Edits to an antibody Fv against Tindallia ThiS

The target, sulfur carrier protein ThiS from Tindallia: MITIRVNNKEMTVETDCTVDKLLEKLDYSPRSSVWINGRQLLLKEYTETILQDRDQVKLLRILGGG

The starting antibody Fv: VH: EVKLVESGGGLVQPGGSLRLACATSGFTFEEYLMSWVRQPPGKALEWLGFIWNEANEATTEYSASVKGRFTISRDNSQSSLYLQMNTLRAEDSATYYCARVDFDLDGTLDYWGQGTLVTVSA VL: DIVMTQSPSSLAVSAGEKVTMNCKSSQSLLDSFDGNNLLAWYQQKPGQSPKLLIYWASTRDSGVPDRFTGSGSGTDFALTISSVQAEDLAVYYCKQYYNLDTFGGGTKLEIK

Here is the predicted structure of the unmutated complex.
Amino acid sequence: MITIRVNNKEMTVETDCTVDKLLEKLDYSPRSSVWINGRQLLLKEYTETILQDRDQVKLLRILGGG
Amino acid sequence: EVKLVESGGGLVQPGGSLRLACATSGFTFEEYLMSWVRQPPGKALEWLGFIWNEANEATTEYSASVKGRFTISRDNSQSSLYLQMNTLRAEDSATYYCARVDFDLDGTLDYWGQGTLVTVSA
Amino acid sequence: DIVMTQSPSSLAVSAGEKVTMNCKSSQSLLDSFDGNNLLAWYQQKPGQSPKLLIYWASTRDSGVPDRFTGSGSGTDFALTISSVQAEDLAVYYCKQYYNLDTFGGGTKLEIK
Repeated sequence: MITIRVNNKEMTVETDCTVDKLLEKLDYSPRSSVWINGRQLLLKEYTETILQDRDQVKLLRILGGG
Repeated sequence: EVKLVESGGGLVQPGGSLRLACATSGFTFEEYLMSWVRQPPGKALEWLGFIWNEANEATTEYSASVKGRFTISRDNSQSSLYLQMNTLRAEDSATYYCARVDFDLDGTLDYWGQGTLVTVSA
Repeated sequence: DIVMTQSPSSLAVSAGEKVTMNCKSSQSLLDSFDGNNLLAWYQQKPGQSPKLLIYWASTRDSGVPDRFTGSGSGTDFALTISSVQAEDLAVYYCKQYYNLDTFGGGTKLEIK
């Protein structure tokens, strides 16, 4: 388990958790906008990007409609 | 300073088309989502749609009232946002605003242009 | 679509008085993960573009005077102006940004 910060809330996720799995866990659209440590990820990177301990993650829900 | 300036409004007949532009400066345009909002004279604000940035493949979302008739596009090399309006109706008469989406505030519209007036009349 | 209902549609008060205007949404705007209500308030003075006042239901945008207070959670929200100034003459809009954007119908504030 690692500790990350998502939208200013701490949470724990399993090691090797990818960004697409984080979105699924939080019931966010798979096309939600994601920033990690101030850098926006490309949609194609979500399945291969593994969250790291103490990552600062920003998710934007307002574009979750599909 | 952040600046947004709409242009391209005017008088158009029902069934006609019009293209609005929003010239931006003072921020890294290609990193931001952008929005169009309209306001008929004396009436409430109405959100029209979003366009995503390049990281999200510049996808668009529209309100039901304009979906299929209006198209939002962007030209990052010119820091400009566009609204193509087709099959215009009298109820499309409004002041049209462009606005920037601020991710630090969970996607509120933090800067707005001055607006450009569109009048659809026979 | 999430429907936003504002009340009253208009009101008039004297300078220095306290006013409260209300905004109701057809669905909860609470993001249960981060605890934020995704509701904003905008001020539109006569002849001007809208200006962001409040985001997350209760957080003032930079430069917004302390007399403006946003409150509420879930579906019921309010904007309070504790001591109205002449310059507060405007239409005030709430907007949900939980799922896309929807504005309320507005509340027009007049100063007697």

In the starting design, the heavy chain (HC) laid CDR-H2 against target Arg31, Ser33, Gln40 and Leu43, and against Ile62 and Leu63 near the C-terminus. CDR-H3 covered the target strand residues Trp35 and Leu60. The light chain (LC) reached target Val6, Lys9, Leu26, Tyr28 and Arg61. Binder residues are marked HC or LC and numbered sequentially along each chain, not by an antibody scheme. All structures and binding effects here were computed, not measured, and may be mistaken. Each mutant was compared with the parent, the best design up to that point.

The first mutant combined LC p.Leu38Asn in CDR-L1 with LC p.Leu100Gly in CDR-L3. LC Leu38 had rested on target Arg61, and LC Leu100 had only grazed target Ile62. Carrying both edits, the Fv was probably no different a binder from the parent, which was kept. LC Asn38 still met Arg61, and LC Gly100 formed a backbone hydrogen bond with target Gly65. The pose shifted, bringing HC Trp47 and HC Phe50 onto the target's glycine tail, while HC Asn53 and HC Ala55 lost their hold around target Gln40 and Leu43. Gains on one side seem to have cancelled losses on the other.

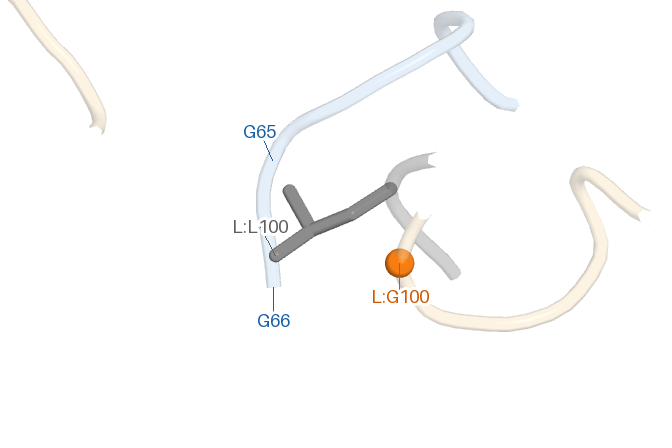
LC p.Leu100Gly near target Gly65 and Gly66, with the old binder laid onto the new pose, the old side chain in gray, the new residue in orange and target residues in blue. Throughout, dashed lines are the polar contacts of just the one model drawn; the text goes by what most predictions agree on, which may be fewer bonds.

LC p.Tyr98Leu changed a CDR-L3 residue that had lain against target Arg61. The model said this edit weakened the interface, and it was dropped. The mutant could not be placed reliably, so its contacts were unknown. A flat aromatic ring suits an arginine side chain, and a branched leucine may have been a poor substitute.

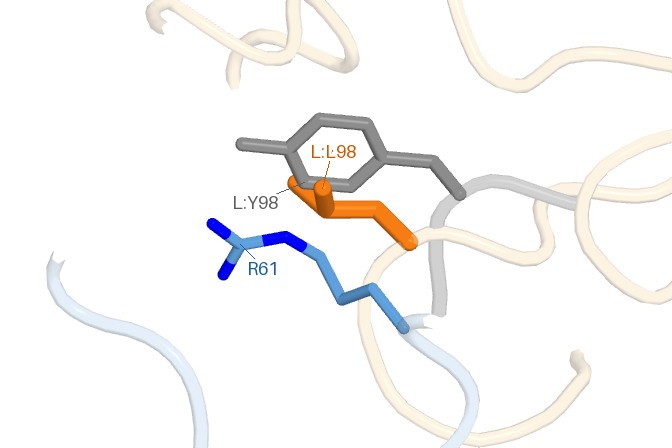
LC p.Tyr98Leu beside target Arg61.

HC p.Phe103Lys and HC p.Gly107Lys were made together in CDR-H3. HC Phe103 had covered target Trp35 and Leu60, and HC Gly107 had brushed target Leu60 and Ile62. Introduced into the binder, the pair gave a predicted affinity that was compromised, and neither was retained. No dependable pose emerged. Positive charges facing this hydrophobic patch would be costly to bury, although the loss could not be assigned to either lysine alone.

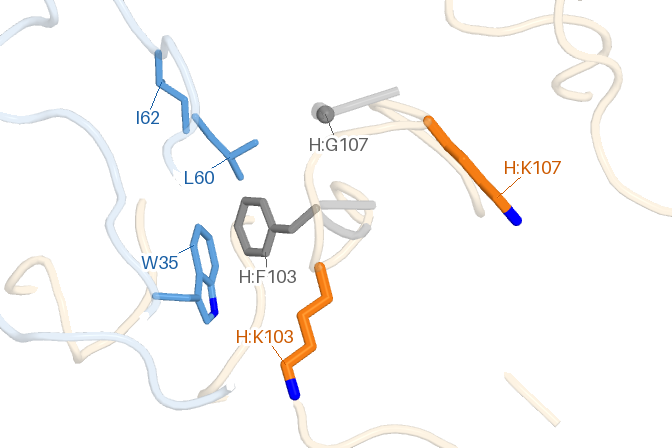
HC p.Phe103Lys and HC p.Gly107Lys with target Trp35, Leu60 and Ile62.

The next mutant paired HC p.Thr59Gln in CDR-H2 with LC p.Leu100His. The old residues had made only glancing contact, HC Thr59 with target Arg31 and LC Leu100 with target Ile62. With these edits the Fv probably bound about as well as the parent, which stayed in place. Its pose was uncertain, so the most that could be inferred was that these marginal contacts had contributed little.

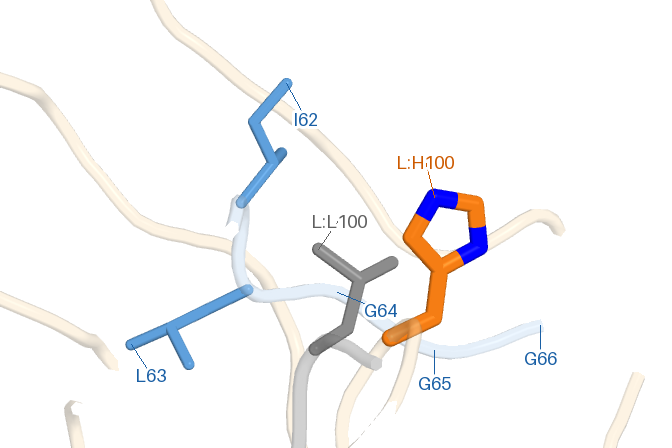
LC p.Leu100His beside the target tail from Ile62 to Gly66.

HC p.Leu33Tyr in CDR-H1 came with LC p.Tyr97Phe in CDR-L3. HC Leu33 had no consistent target contact, and LC Tyr97 had just reached target Ile62. In the model, the edits left the interface about as strong as before, and they were not taken forward. HC Tyr33 leaned on target Ser33 and hydrogen-bonded to it and to Gln40, while LC Phe97 made no lasting contact. However, HC Asn56 lost its hydrogen bonds to target Gln40 and the Arg31 backbone, and HC Ala55 lost its backbone bond to target Leu43. The new polar contacts appeared to replace existing ones instead of adding to them.

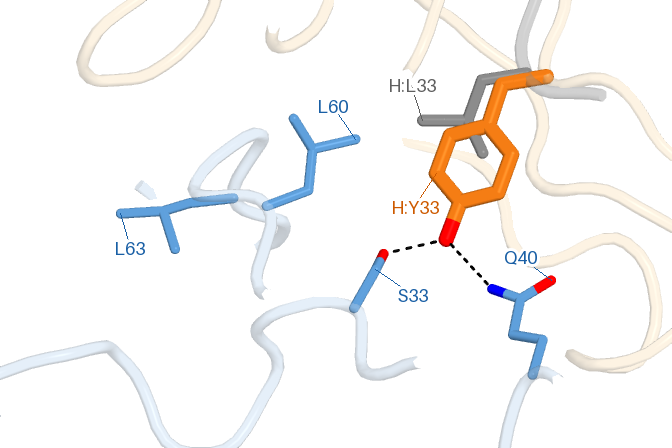
HC p.Leu33Tyr with target Ser33, Gln40, Leu60 and Leu63.

HC p.Ala55Ile altered a CDR-H2 residue that had sat against target Gln40 and shared a backbone hydrogen bond with target Leu43. The predicted affinity was compromised, and the edit was set aside. The model settled on no clear pose. Where two backbones approach this closely, a bulky, beta-branched side chain may crowd the contact or distort the loop.

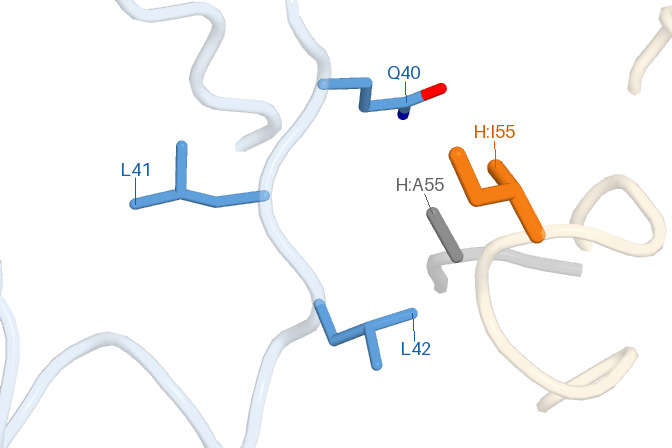
HC p.Ala55Ile beside target Gln40, Leu41 and Leu42.

LC p.Tyr97Val returned to the CDR-L3 tyrosine at the fringe of target Ile62. Carrying it, the Fv was probably a weaker binder than the parent, so the tyrosine stayed. There was no reliable pose, and so slight an original contact did not explain the loss. Since the mutant containing phenylalanine here had held level, the ring may have supported the binder's own loops.

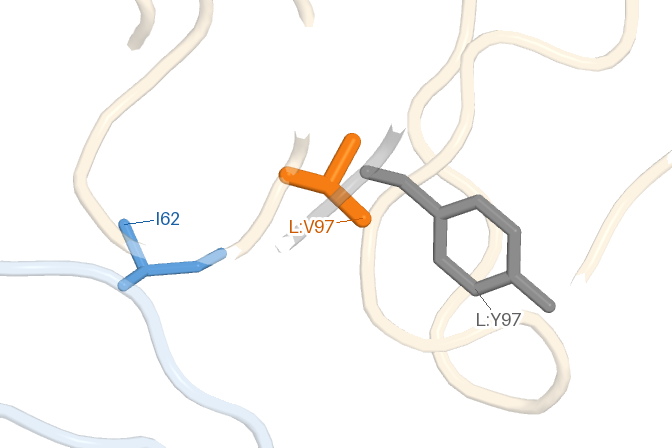
LC p.Tyr97Val near target Ile62.

LC p.Leu100Arg again replaced the leucine that skimmed target Ile62. The model said the edit left the strength of the interface intact, and the parent was unchanged. LC Arg100 touched Ile62 just as lightly, and the framework residue HC Glu61 gained a contact with target Leu63. Mutants with glycine, histidine and arginine here had all come out level, suggesting that this side chain mattered little.

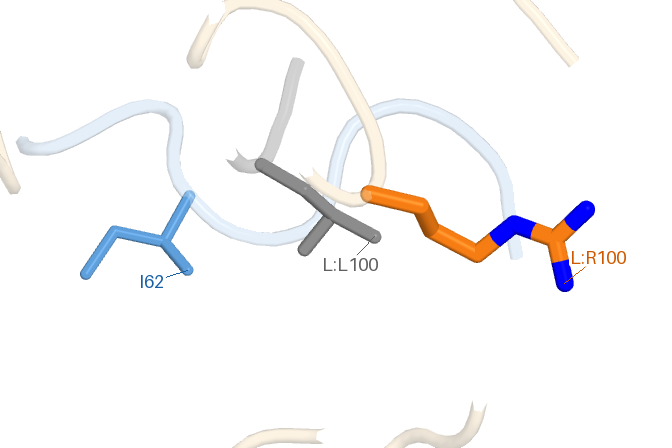
LC p.Leu100Arg near target Ile62.

HC p.Phe50Asp changed a CDR-H2 residue that had pressed on target Ile62 and Leu63. Introduced into the binder, it gave a predicted affinity that was conserved, and it was not adopted. The contacts did not account for this, since replacing a ring with a charge beside hydrophobic residues would usually be costly. With the pose unresolved, it was thin evidence that aspartate suited the site.

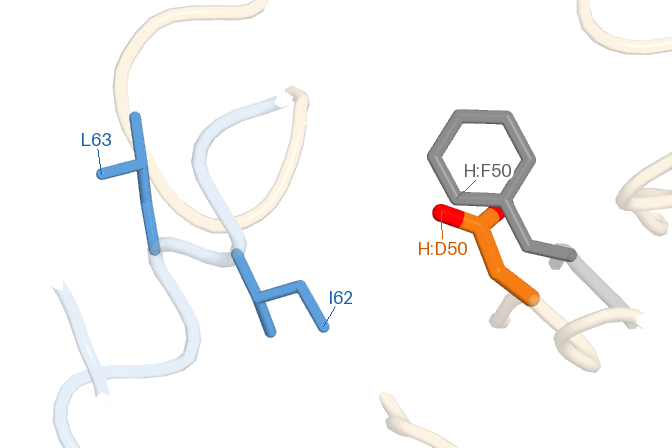
HC p.Phe50Asp with target Ile62 and Leu63.

HC p.Asn56Gln lengthened a CDR-H2 amide that had hydrogen-bonded to target Ser33, Gln40 and the backbone of Arg31. Carrying this edit, the Fv was probably a stronger binder, and it became the parent. HC Gln56 gave up those bonds for a hydrogen bond to target Tyr46, in a helix. HC Ala55 gained packing on target Leu42, while HC Phe50 lost touch with target Leu63. The extra methylene probably let the amide reach a better-placed partner and the loop settle against Leu42.

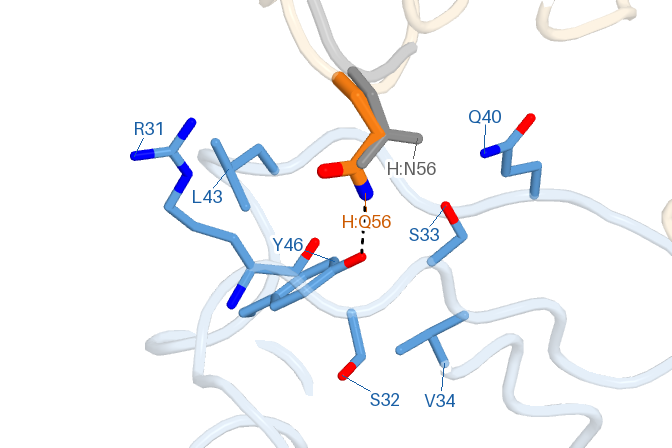
HC p.Asn56Gln among target Arg31, Ser33, Gln40, Leu43 and Tyr46.

HC p.Ala55Pro replaced the neighbouring alanine, which now touched target Gln40 and Leu42 and retained its backbone bond to Leu43. The model said the edit greatly strengthened the interface, and this mutant became the parent. HC Pro55 kept all of those contacts. Elsewhere, HC Glu61 met target Leu63, LC Phe33 met target Tyr28, and LC Asn99 hydrogen-bonded to the backbone of target Gly64. Proline restricts the backbone while leaving its carbonyl free to accept a hydrogen bond, so it may have fixed CDR-H2 in a binding shape. Isoleucine, tried on the earlier parent, would have added bulk without the same restraint.

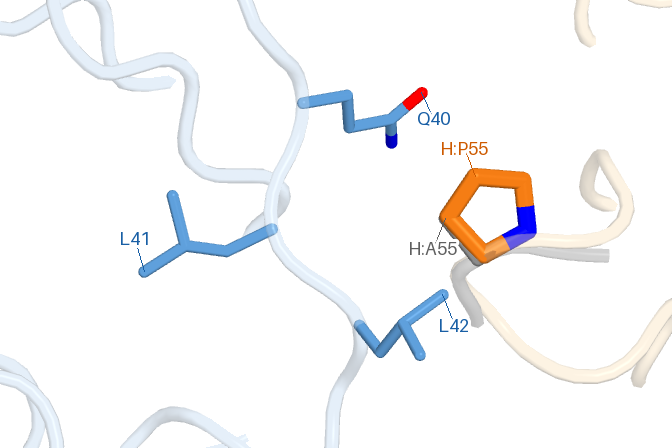
HC p.Ala55Pro beside target Gln40, Leu41 and Leu42.

HC p.Phe103Val was combined with LC p.Asp34Thr in CDR-L1. HC Phe103 had lain on target Trp35 and Leu60, with a backbone hydrogen bond to target Lys58, and LC Asp34 had lightly touched target Lys9 and Tyr28. Together the edits gave an improved predicted affinity, and both passed into the parent. HC Val103 nestled against Trp35, Lys58 and Leu60 without the hydrogen bond. LC Thr34 remained peripheral, now also grazing target Asn7, and LC Asp31 lost its salt bridge to target Arg61. Neither edit was tested alone, but this result and the lysine mutant were consistent with HC position 103 needing a hydrophobic side chain, not necessarily an aromatic one.

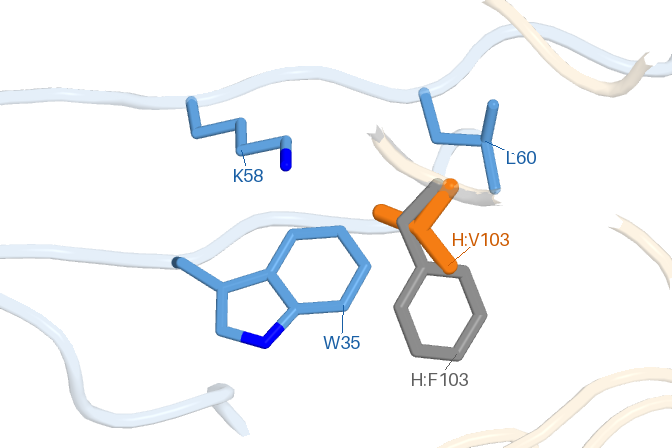
HC p.Phe103Val with target Trp35, Lys58 and Leu60.

LC p.Gly35Glu put a side chain at a CDR-L1 position that had no regular contact with the target. Carrying it, the Fv was probably a weaker binder than the parent, and the glycine was kept. The loss came despite a new salt bridge from LC Glu35 to target Lys9. An exposed ion pair often yields little, and the loop may have needed a backbone shape that glycine adopts more easily.

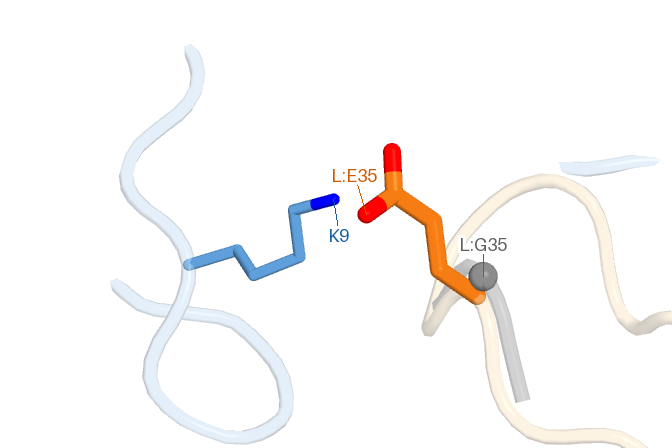
LC p.Gly35Glu with target Lys9.

HC p.Leu33Tyr was tried again, this time with LC p.Asp31Glu in CDR-L1. In this parent HC Leu33 rested on target Leu60 and Ile62, and LC Asp31 lay against target Tyr28 and hydrogen-bonded to it. The model said the pair weakened the interface, and it was discarded. HC Tyr33 kept the leucine's contacts and again bonded to target Ser33 and Gln40, while LC Glu31 held Tyr28 and also touched target Arg61. But HC Glu61 lost a salt bridge to target Arg31, and LC Tyr98 lost a backbone hydrogen bond to target Arg61. The larger side chains may have nudged the target out of position.

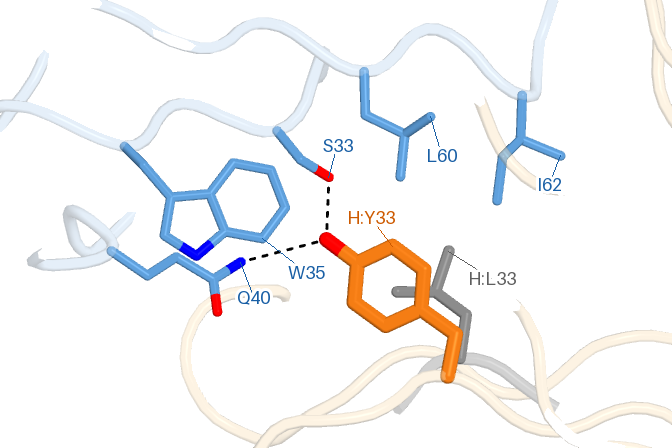
HC p.Leu33Tyr with target Ser33, Trp35, Gln40, Leu60 and Ile62.

LC p.Asp31Glu was then made alone, lengthening the acid that bonded to target Tyr28. Introduced into the binder, it gave a predicted affinity that was severely compromised, so the aspartate remained. LC Glu31 again contacted Tyr28 and Arg61. Across the interface, HC Leu33 lost target Ile62, and HC Glu61 lost its salt bridge to target Arg31 and slid from target Leu63 to Gly64. Keeping the Tyr28 bond with a longer side chain probably displaced the heavy chain. This edit could thus explain the previous mutant's loss, which HC Tyr33 may have partly offset.

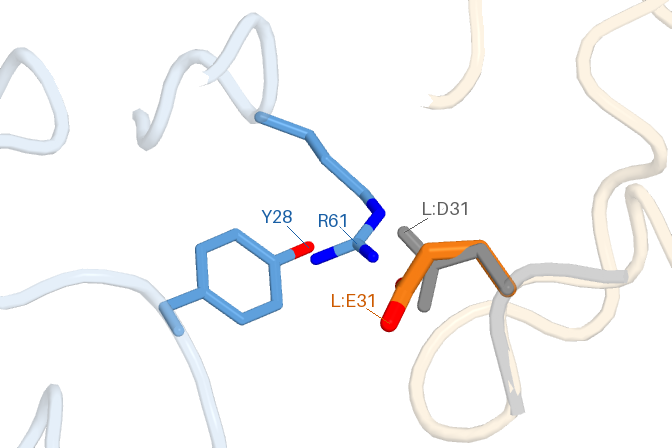
LC p.Asp31Glu with target Tyr28 and Arg61.

The best design carried HC p.Ala55Pro, HC p.Asn56Gln, HC p.Phe103Val and LC p.Asp34Thr. It was predicted to bind far better than the starting design, with moderate confidence in the modelled interface.

Its sequence: VH: EVKLVESGGGLVQPGGSLRLACATSGFTFEEYLMSWVRQPPGKALEWLGFIWNEPQEATTEYSASVKGRFTISRDNSQSSLYLQMNTLRAEDSATYYCARVDVDLDGTLDYWGQGTLVTVSA VL: DIVMTQSPSSLAVSAGEKVTMNCKSSQSLLDSFTGNNLLAWYQQKPGQSPKLLIYWASTRDSGVPDRFTGSGSGTDFALTISSVQAEDLAVYYCKQYYNLDTFGGGTKLEIK

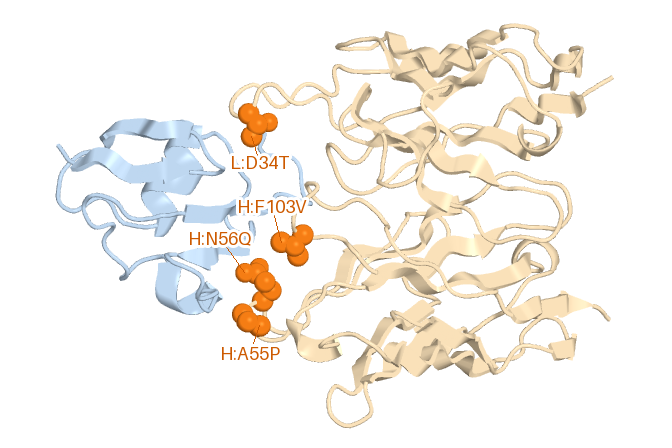
The final complex, with the target in pale blue, the binder in pale orange and the side chains that differ from the start as orange spheres.

Overall, the predictions favored a compact, rigid CDR-H2, with HC Pro55 against target Gln40, Leu42 and the Leu43 backbone, HC Gln56 reaching target Tyr46, and HC Asn53 bonding to Gln40. They favored hydrophobic cover for target Trp35, Leu60 and Ile62, supplied by HC Val103, HC Leu33, HC Phe50 and HC Trp52, although the need for HC Phe50 was unproven. In the light chain they favored a short acid at position 31 for target Tyr28, an aromatic ring at 98 for target Arg61, and probably another ring at 97. LC Phe33, never varied, covered the target patch around Val6, Met11 and Leu26, and HC Glu61 paired with target Arg31, while LC position 100 tolerated varied side chains. The predictions disfavored paired lysines in CDR-H3, branched bulk at HC position 55, and glutamate at LC position 31 or 35. A new hydrogen bond or salt bridge was no assurance of better predicted binding, particularly when contacts elsewhere were lost.